Student: The target is a bacterial probable molybdenum cofactor guanylyltransferase.

Target sequence: MTDHYQIPFPEVTGVILAGGQSSRMGSNKALLPIRNGRFIEIIHRQLSSLFCEVLIVANEPETYAFLEGRVVADRYAGLGVLAGLHAALVETRTRHIFAVACDMPFLNDRLIRELVVRRETAEVVIPETEKGLEPLHAVYSTACLAPMEAALKENRRRVVSFFPEVRVVRLEPSRVAELDPDALSFRNINTPQEYFALRELEQRSPRTVQTTTLPQPAPPERFQFN

Starting minibinder: GEPTLLVTIVNLDDGDVDAVIIIEFDEDGDDIDYDRYIFNNPDIEVDPEYDEDTDTLTFKIYEDGEQVGKLTFDLEGIESVEEIAENLEVDLTQ

A model of the two together, with the target as the first chain:
Amino acid sequence: MTDHYQIPFPEVTGVILAGGQSSRMGSNKALLPIRNGRFIEIIHRQLSSLFCEVLIVANEPETYAFLEGRVVADRYAGLGVLAGLHAALVETRTRHIFAVACDMPFLNDRLIRELVVRRETAEVVIPETEKGLEPLHAVYSTACLAPMEAALKENRRRVVSFFPEVRVVRLEPSRVAELDPDALSFRNINTPQEYFALRELEQRSPRTVQTTTLPQPAPPERFQFN
Amino acid sequence: GEPTLLVTIVNLDDGDVDAVIIIEFDEDGDDIDYDRYIFNNPDIEVDPEYDEDTDTLTFKIYEDGEQVGKLTFDLEGIESVEEIAENLEVDLTQ
């Protein structure tokens, strides 16, 4: 696969949604072993190739201490993925996040870039497939916080429940299929066997590229307002 | 130090670094120095090639003698390491 790369997006924070699963070791698929590491580490490495910070949303911070990055807990217990997205937006140091589920190991750099570059056009930038919107593979602005909080205070759990209150830009199904013709980005993988089998079948490279410039660029001015 | 681009080739399965490519930009303007380092994976080779006619720097990546990737830097008109990174073309295959 031939791609054109840019330096990481320092204005966007990567987010892995690991909450809502069993906390027992060995039953949490984010922690399943895969060769010399854990399943979630594959996703973490992919996001780290694009973003300077990756947040992990989980309620058990010691469970994820092996990952580089902050672990943030939701503030609305029992309200699922919407509560996790809310927690990420509260804790992010950037105006935008790119959030993914912890079981999507076949992320596509071109697709992610396409969503991220549109971040200033809406409060939500989200791919659409023939199966519908993909809210667990999408860009969210901190401007979503107020409508998310309203939805959470009404005990609503669905991510899409606040979308009527914000501007949502969809990446059309034809464009998504053009960038990711096998729809691997949205494939939820439950076991290492599934991961390796699908990677072999789809001829997906096990490698990625990370770039770093030295001296490192200064963070954007917005990051420095503490 | 000289402005420098580090390009790290990472195996997603285990986080192992297969190689690091280093590109240094001469502050006086016209010279680019480059190299690569292979880490603890004896099956990986990285072959650099610079084409003066096209001002293109290419790193071909081999595993067990088979090409599994190619990184291409279009250096024509480049004035900074950030521009080099933006013009990196990556072709990774299995």
């Amino acid at each position: 696969m031939t791609d054109h790369y840019q330096i990481p997006f320092p204005e966007v924070t990567g987010v892995i949604l690991a909450g809502g699963q069993s906390s027992r070791m060995g039953s949490n698929k984010a922690l399943l072993p895969i060769r010399n590491g854990r399943f979630i580490e594959i996703i973490h490495r992919q996001l780290s190739s694009l973003f300077c910070e990756v947040l992990i949303v989980a309620n058990e911070p010691e469970t994820y201490a092996f990952l580089e990055g902050r672990v943030v807990a939701d503030r609305y217990a029992g309200l699922g993925v919407l509560a996790g997205l809310h927690a990420a937006l509260v804790e992010t140091r950037t105006r935008h996040i790119f959030a993914v589920a912890c079981d999507m190991p076949f992320l596509n750099d071109r697709l992610i870039r396409e969503l991220v570059v549109r971040r200033e056009t809406a409060e939500v930038v989200i791919p659409e497939t023939e199966k519908g919107l993909e809210p667990l593979h999408a860009v969210y602005s901190t401007a979503c916080l107020a409508p998310m909080e309203a939805a959470l205070k009404e005990n609503r759990r669905r991510v899409v429940s606040f979308f009527p209150e914000v501007r949502v830009v969809r990446l059309e199904p034809s464009r998504v299929a053009e960038l990711d013709p096998d729809a691997l980005s949205f494939r939820n993988i439950n076991t290492p066997q599934e991961y390796f089998a699908l990677r072999e079948l789809e001829q997906r490279s096990p490698r990625t590229v990370q770039t770093t410039t030295l001296p490192q660029p200064a963070p954007p001015e917005r990051f420095q307002f503490n | 130090g000289e402005p420098t681009l580090l390009v790290t080739i990472v195996n997603l399965d285990d986080g192992d670094v297969d190689a690091v490519i280093i590109i240094e930009f001469d502050e006086d303007g016209d010279d680019i120095d480059y190299d690569r380092y292979i880490f603890n994976n004896p099956d990986i080779e990285v072959d650099p090639e610079y084409d003066e006619d096209t001002d293109t720097l290419t790193f071909k990546i081999y595993e067990d003698g088979e090409q599994v990737g190619k990184l291409t830097f279009d250096l024509e008109g480049i004035e900074s390491v950030e521009e080099i990174a933006e013009n990196l073309e990556v072709d990774l295959t299995q």

Tutor: All structures and binding outcomes here are computed predictions, not measurements.

Student: Is it true that swapping binder leucine 5 to phenylalanine, aspartate 18 to alanine and isoleucine 44 to arginine leaves binding unaffected? Leu5 grazes target residues 211–213, Asp18 salt-bridges target Arg207, and Ile44 brushes that arginine.

Tutor: No, predicted binding drops sharply, with no reliable pose. Removing a negative charge and adding a positive one near an arginine may be responsible.

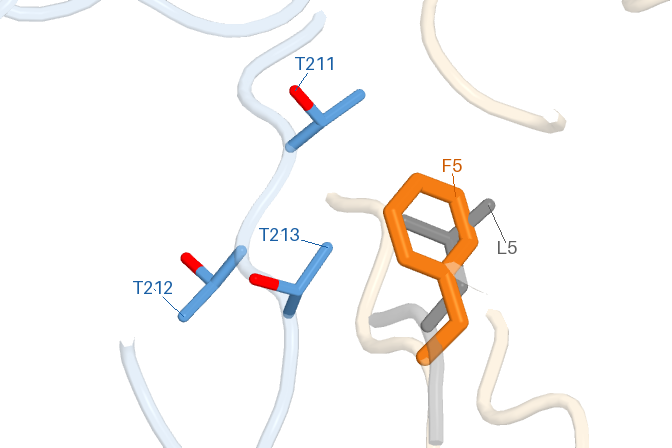
Leucine 5 to phenylalanine, overlaid by target Thr211, Thr212 and Thr213 (old side chain gray, new orange, target blue). The close-ups each come from a single predicted structure, whose polar contacts are dashed; the description keeps to bonds found in a majority of the models.

Student: Does affinity rise or fall with aspartate 14 to tryptophan, alanine 85 to leucine and glutamine 94 to leucine? Asp14's backbone hydrogen-bonds to target Arg45; the others make glancing contacts.

Tutor: Predicted affinity falls, and the placement becomes uncertain. These greasy side chains may suit their largely polar surroundings poorly.

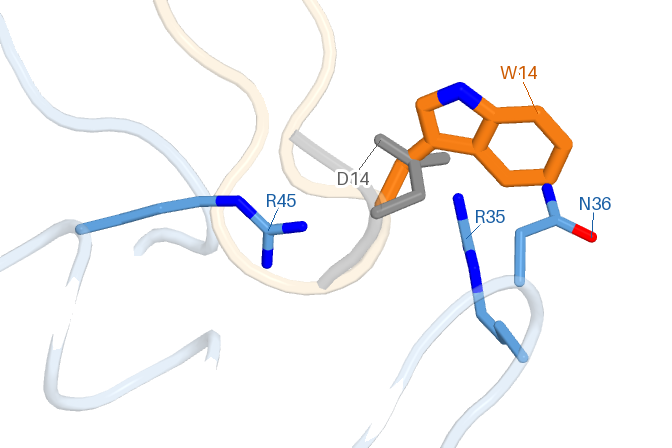
Aspartate 14 to tryptophan, overlaid by target Arg35, Asn36 and Arg45.

Student: Would glutamine 94 to arginine disrupt binding? The glutamine skims target Arg199, Glu200 and residues 204–206.

Tutor: No, it enhances predicted binding, and this becomes the parent sequence for further swaps. Arg94 only brushes target Gln203, Ser205 and Pro206, so contacts don't explain the gain.

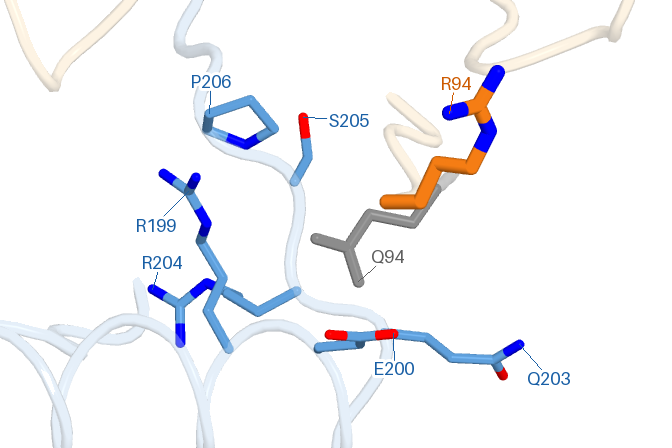
Glutamine 94 to arginine, by target Glu200, Gln203, Ser205 and Pro206.

Student: Are valine 7 to leucine, asparagine 11 to valine, aspartate 13 to isoleucine and leucine 71 to phenylalanine tolerated? Val7 touches target Thr211, Leu71 touches target Val209, and Asp13 bonds to target Tyr195 and Arg199.

Tutor: No, much predicted affinity is lost, and no dependable pose emerges. One possible cause is that isoleucine cannot supply Asp13's hydrogen bond or salt bridge.

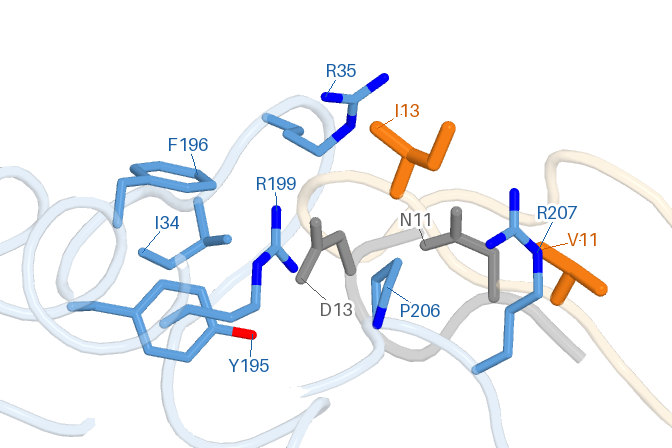
Aspartate 13 to isoleucine and asparagine 11 to valine, overlaid by target Tyr195, Arg199 and Pro206.

Student: Does threonine 4 to valine make a stronger or weaker binder? Its backbone pairs with target Leu214.

Tutor: Neither; predicted binding is comparable, so the parent sequence stays. Binder Leu12 loses its packing against target Arg45, but valine keeps the backbone bond, probably what matters at this position.

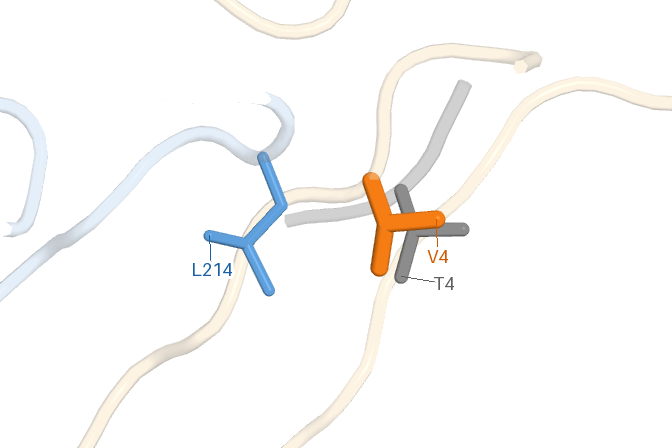
Threonine 4 to valine, by target Leu214.

Student: Is binding unaffected by leucine 12 to valine, glycine 15 to serine, leucine 71 to phenylalanine and arginine 94 to phenylalanine? Leu12 nestles among target Arg45, Gln46 and residues 206–208.

Tutor: No, modelled binding drops steeply, leaving no trustworthy pose. Valine may be too short for that niche, though the other swaps could contribute.

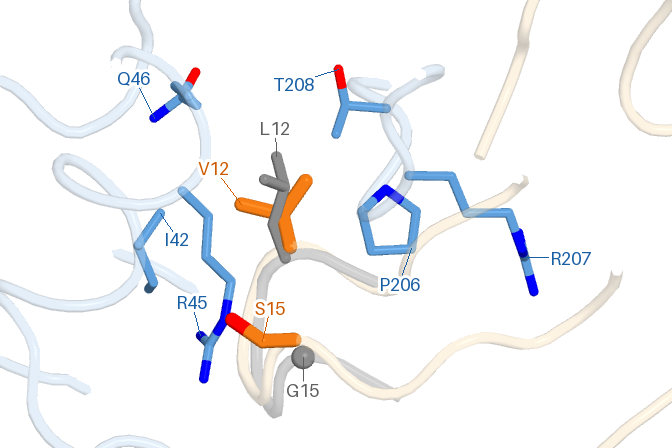
Leucine 12 to valine and glycine 15 to serine, overlaid by target Arg45, Gln46 and Pro206.

Student: Would glutamate 2 to leucine, valine 10 to methionine and valine 90 to tryptophan disrupt binding? Respectively, these strand residues graze target Leu214, pair with its Thr208 and touch its Val209.

Tutor: No, predicted binding improves, and all three join the parent sequence. Met10 keeps the backbone bond and rests against target Arg45 and Thr208. Trp90 adds packing with target Asp109 and a backbone bond to target Arg110. The larger side chains plausibly fill unused space.

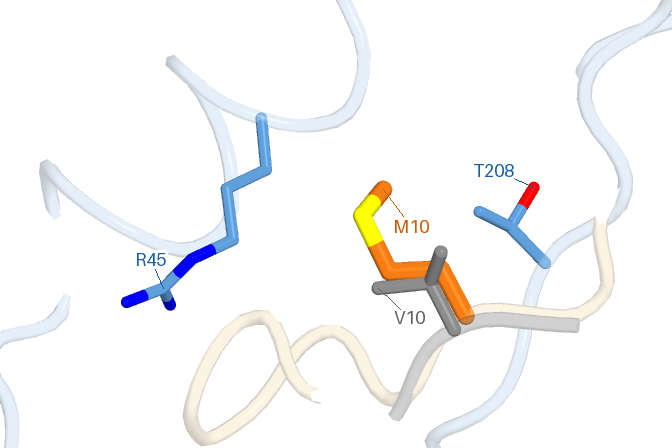
Valine 10 to methionine, by target Arg45 and Thr208.

Student: Can the binder tolerate leucine 6 to phenylalanine, leucine 12 to arginine, aspartate 18 to alanine and tyrosine 37 to histidine? Their respective target partners include Leu214, Arg45, Arg207 and Phe225.

Tutor: No, expected affinity falls heavily, and the pose is unresolved. Adding positive charge and removing a salt bridge probably both clash with this arginine-rich surface.

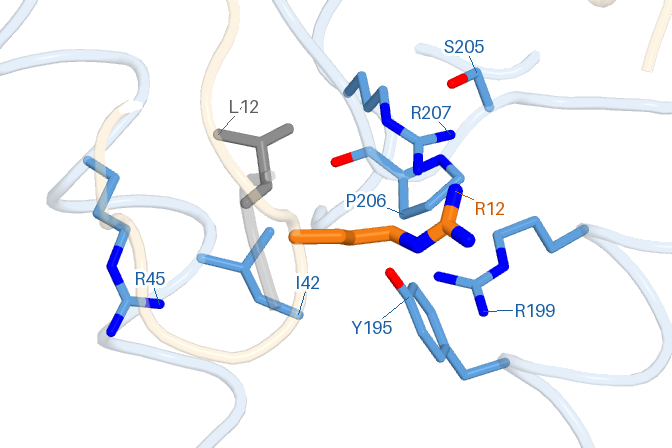
Leucine 12 to arginine, overlaid by target Ile42, Arg45 and Arg199.

Student: Is the design stronger or weaker with just isoleucine 44 to tryptophan? This strand residue hardly reaches target Arg207.

Tutor: Much weaker, by prediction. Trp44 lies against that arginine, but binder Glu63 loses its salt bridge to it, and binder Leu92 loses packing with target Thr208. In this sequence, the ring may unsettle its neighbours.

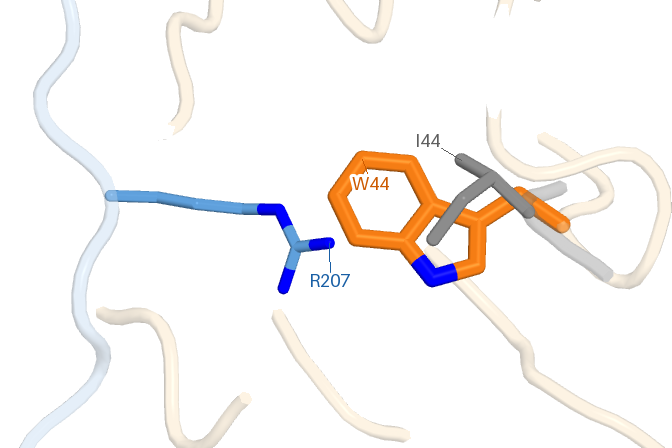
Isoleucine 44 to tryptophan, by target Arg207.

Student: Is it true that proline 3 to threonine leaves binding unaffected? Pro3 only skims target Leu214 and Pro215.

Tutor: No, predicted binding plunges, without a credible pose. Such faint contacts don't explain it.

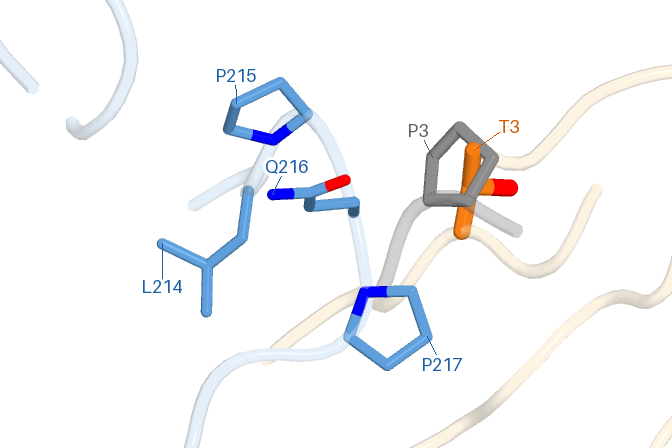
Proline 3 to threonine, overlaid by target Leu214 through Pro217.

Student: Is affinity gained or lost with leucine 5 to methionine, isoleucine 9 to valine, glutamate 24 to aspartate and phenylalanine 39 to isoleucine? Ile9 leans on target Arg207 and Phe39 on target Phe223; the others touch lightly.

Tutor: The predicted loss is large, and the docking is uncertain. Trimming binder positions 9 and 39 may remove useful packing.

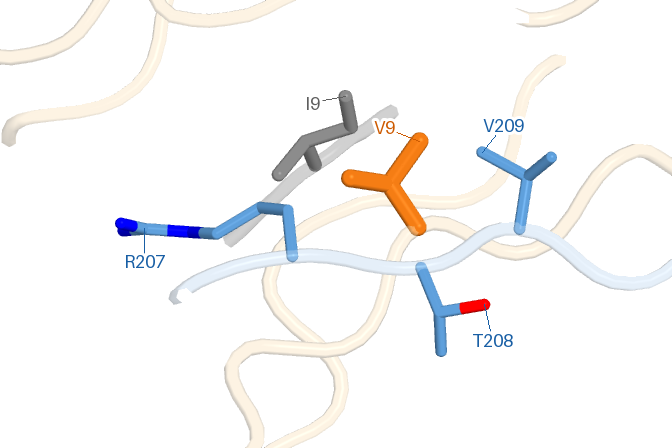
Isoleucine 9 to valine, by target Arg207, Thr208 and Val209.

Student: Would leucine 2 to aspartate, leucine 5 to aspartate, methionine 10 to isoleucine and tyrosine 37 to phenylalanine disrupt binding? Both leucines make marginal contact, Met10 meets target Arg45 and Thr208, and Tyr37 meets target Phe225.

Tutor: Yes, modelled binding is badly disrupted, with no clear placement. Aspartate is a poor strand former and may destabilize the binder's first strand.

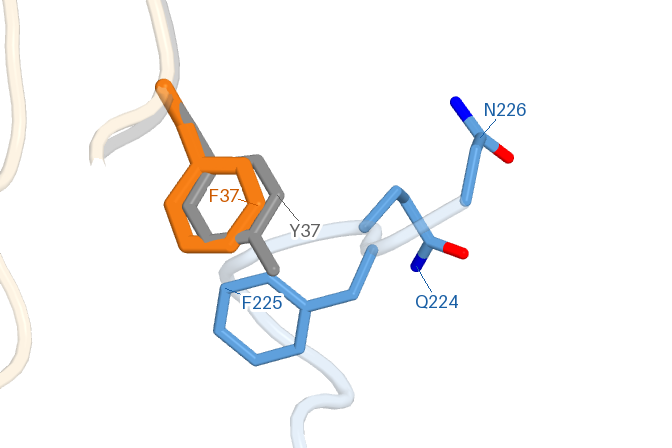
Tyrosine 37 to phenylalanine, overlaid by target Gln224, Phe225 and Asn226.

Student: Are threonine 4 to glutamate, isoleucine 9 to serine and glycine 15 to aspartate tolerated? On the target, they respectively pair with Leu214, press against Arg207 and graze Arg45.

Tutor: No, computed affinity drops greatly, and no convincing pose remains. Small, polar serine may give up isoleucine's packing, but its effect isn't isolated.

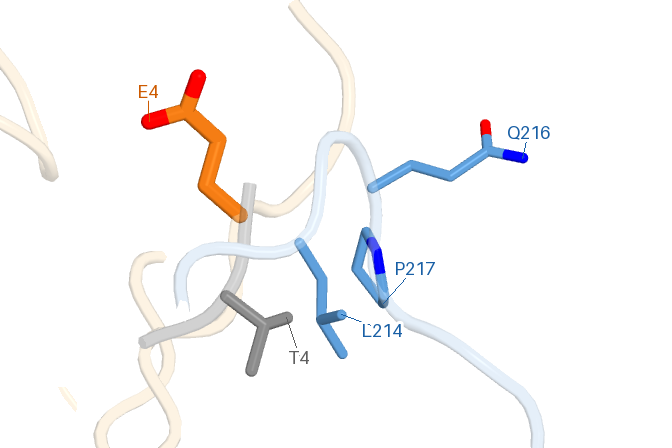
Threonine 4 to glutamate, overlaid by target Leu214, Gln216 and Pro217.

Student: Do proline 3 to threonine, threonine 4 to valine, leucine 5 to methionine and valine 81 to isoleucine give a stronger or weaker binder? Thr4 pairs with target Leu214; the rest skim target residues 211–215.

Tutor: Stronger in the prediction, and all four enter the parent sequence. Val4 keeps its backbone bond and touches target Pro217, while Met5 settles against target Thr211. That packing may help. Thr3 was damaging alone, so its effect apparently depends on context.

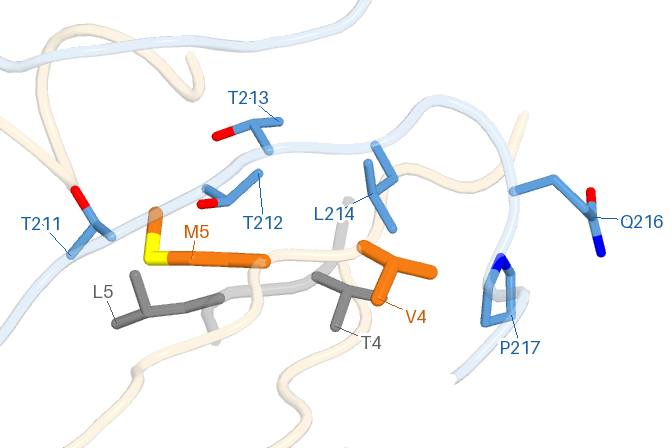
Threonine 4 to valine and leucine 5 to methionine, by target Thr211, Leu214 and Pro217.

Student: Is binding unaffected by isoleucine 44 to tryptophan, isoleucine 84 to leucine, glutamate 86 to lysine and leucine 88 to valine? In the binder's helix, Ile84 has no lasting target contact and Glu86 brushes target Pro8 and Arg113. The other two touch faintly.

Tutor: No, predicted binding rises, making this the parent sequence. Lys86 salt-bridges target Glu11, lies against its Pro8 and Phe9, and makes a backbone bond to its Arg113, though the target's like-charged Arg119 is close. Val88 meets target Thr211, and Trp44 meets target Arg207, with binder Glu63's salt bridge again lost. The added contacts may offset the cost tryptophan showed alone.

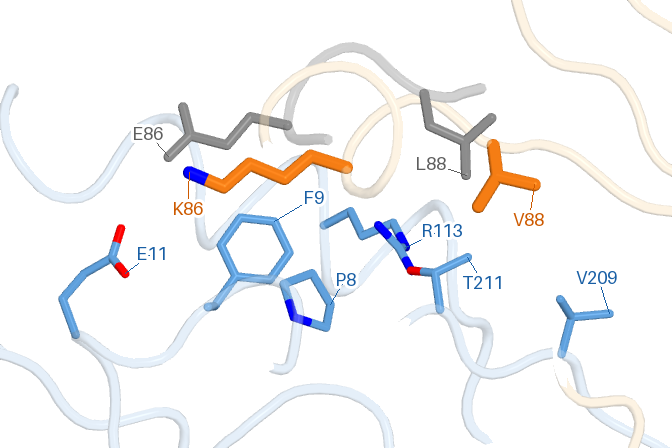
Glutamate 86 to lysine and leucine 88 to valine, by target Pro8, Phe9, Glu11 and Thr211.

Student: Does isoleucine 32 to glutamine gain or lose affinity? This strand residue has no persistent target contact.

Tutor: It loses much predicted affinity, and the pose becomes doubtful. Contacts offer no explanation; perhaps the binder's fold needs a hydrophobic residue there.

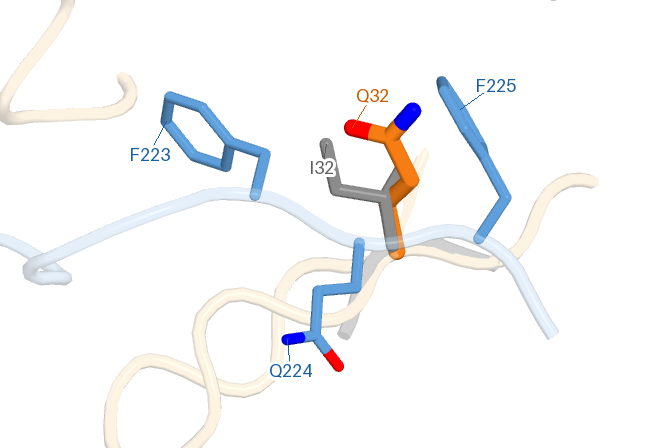
Isoleucine 32 to glutamine, overlaid by target Phe223, Gln224 and Phe225.

Student: Which design is best overall?

Tutor: The parent sequence carrying Lys86, predicted to bind far better than the start: GLTVMLVTIMNLDDGDVDAVIIIEFDEDGDDIDYDRYIFNNPDWEVDPEYDEDTDTLTFKIYEDGEQVGKLTFDLEGIESIEELAKNVEWDLTR

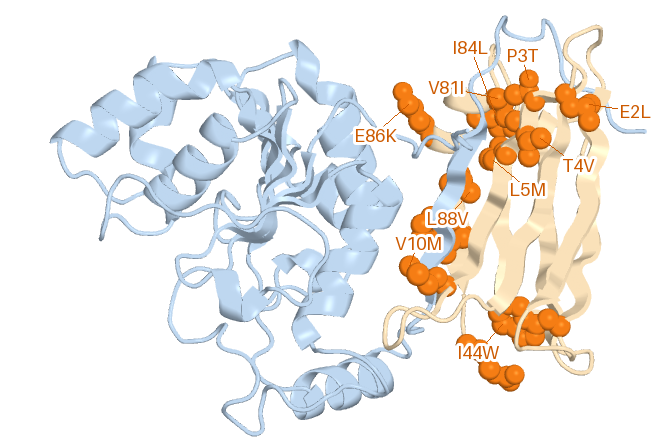
The final complex, with the target pale blue, the binder pale orange and side chains changed from the start as orange spheres.

Student: What does this target want from a binder?

Tutor: The predictions favor a strand whose backbone, at binder positions 4, 6, 8 and 10, pairs with target Leu214, Thr212, Gln210 and Thr208. They favor binder Leu12 tucked beside target Ile42, Arg45 and Pro206, with Asp13 and Asp18 countering target Arg199 and Arg207. Binder Arg94 helps alone, while hydrophobic Met5, Met10 and Trp90 and positive Lys86 are supported only within groups of swaps.

They disfavor designs that remove those two aspartates, shrink or charge Leu12, or put polar residues at binder positions 5 and 9, though that evidence also comes from combined swaps. Binder Ile32 is best kept despite its lack of steady contact, and Thr3 and Trp44 fare well only alongside other changes.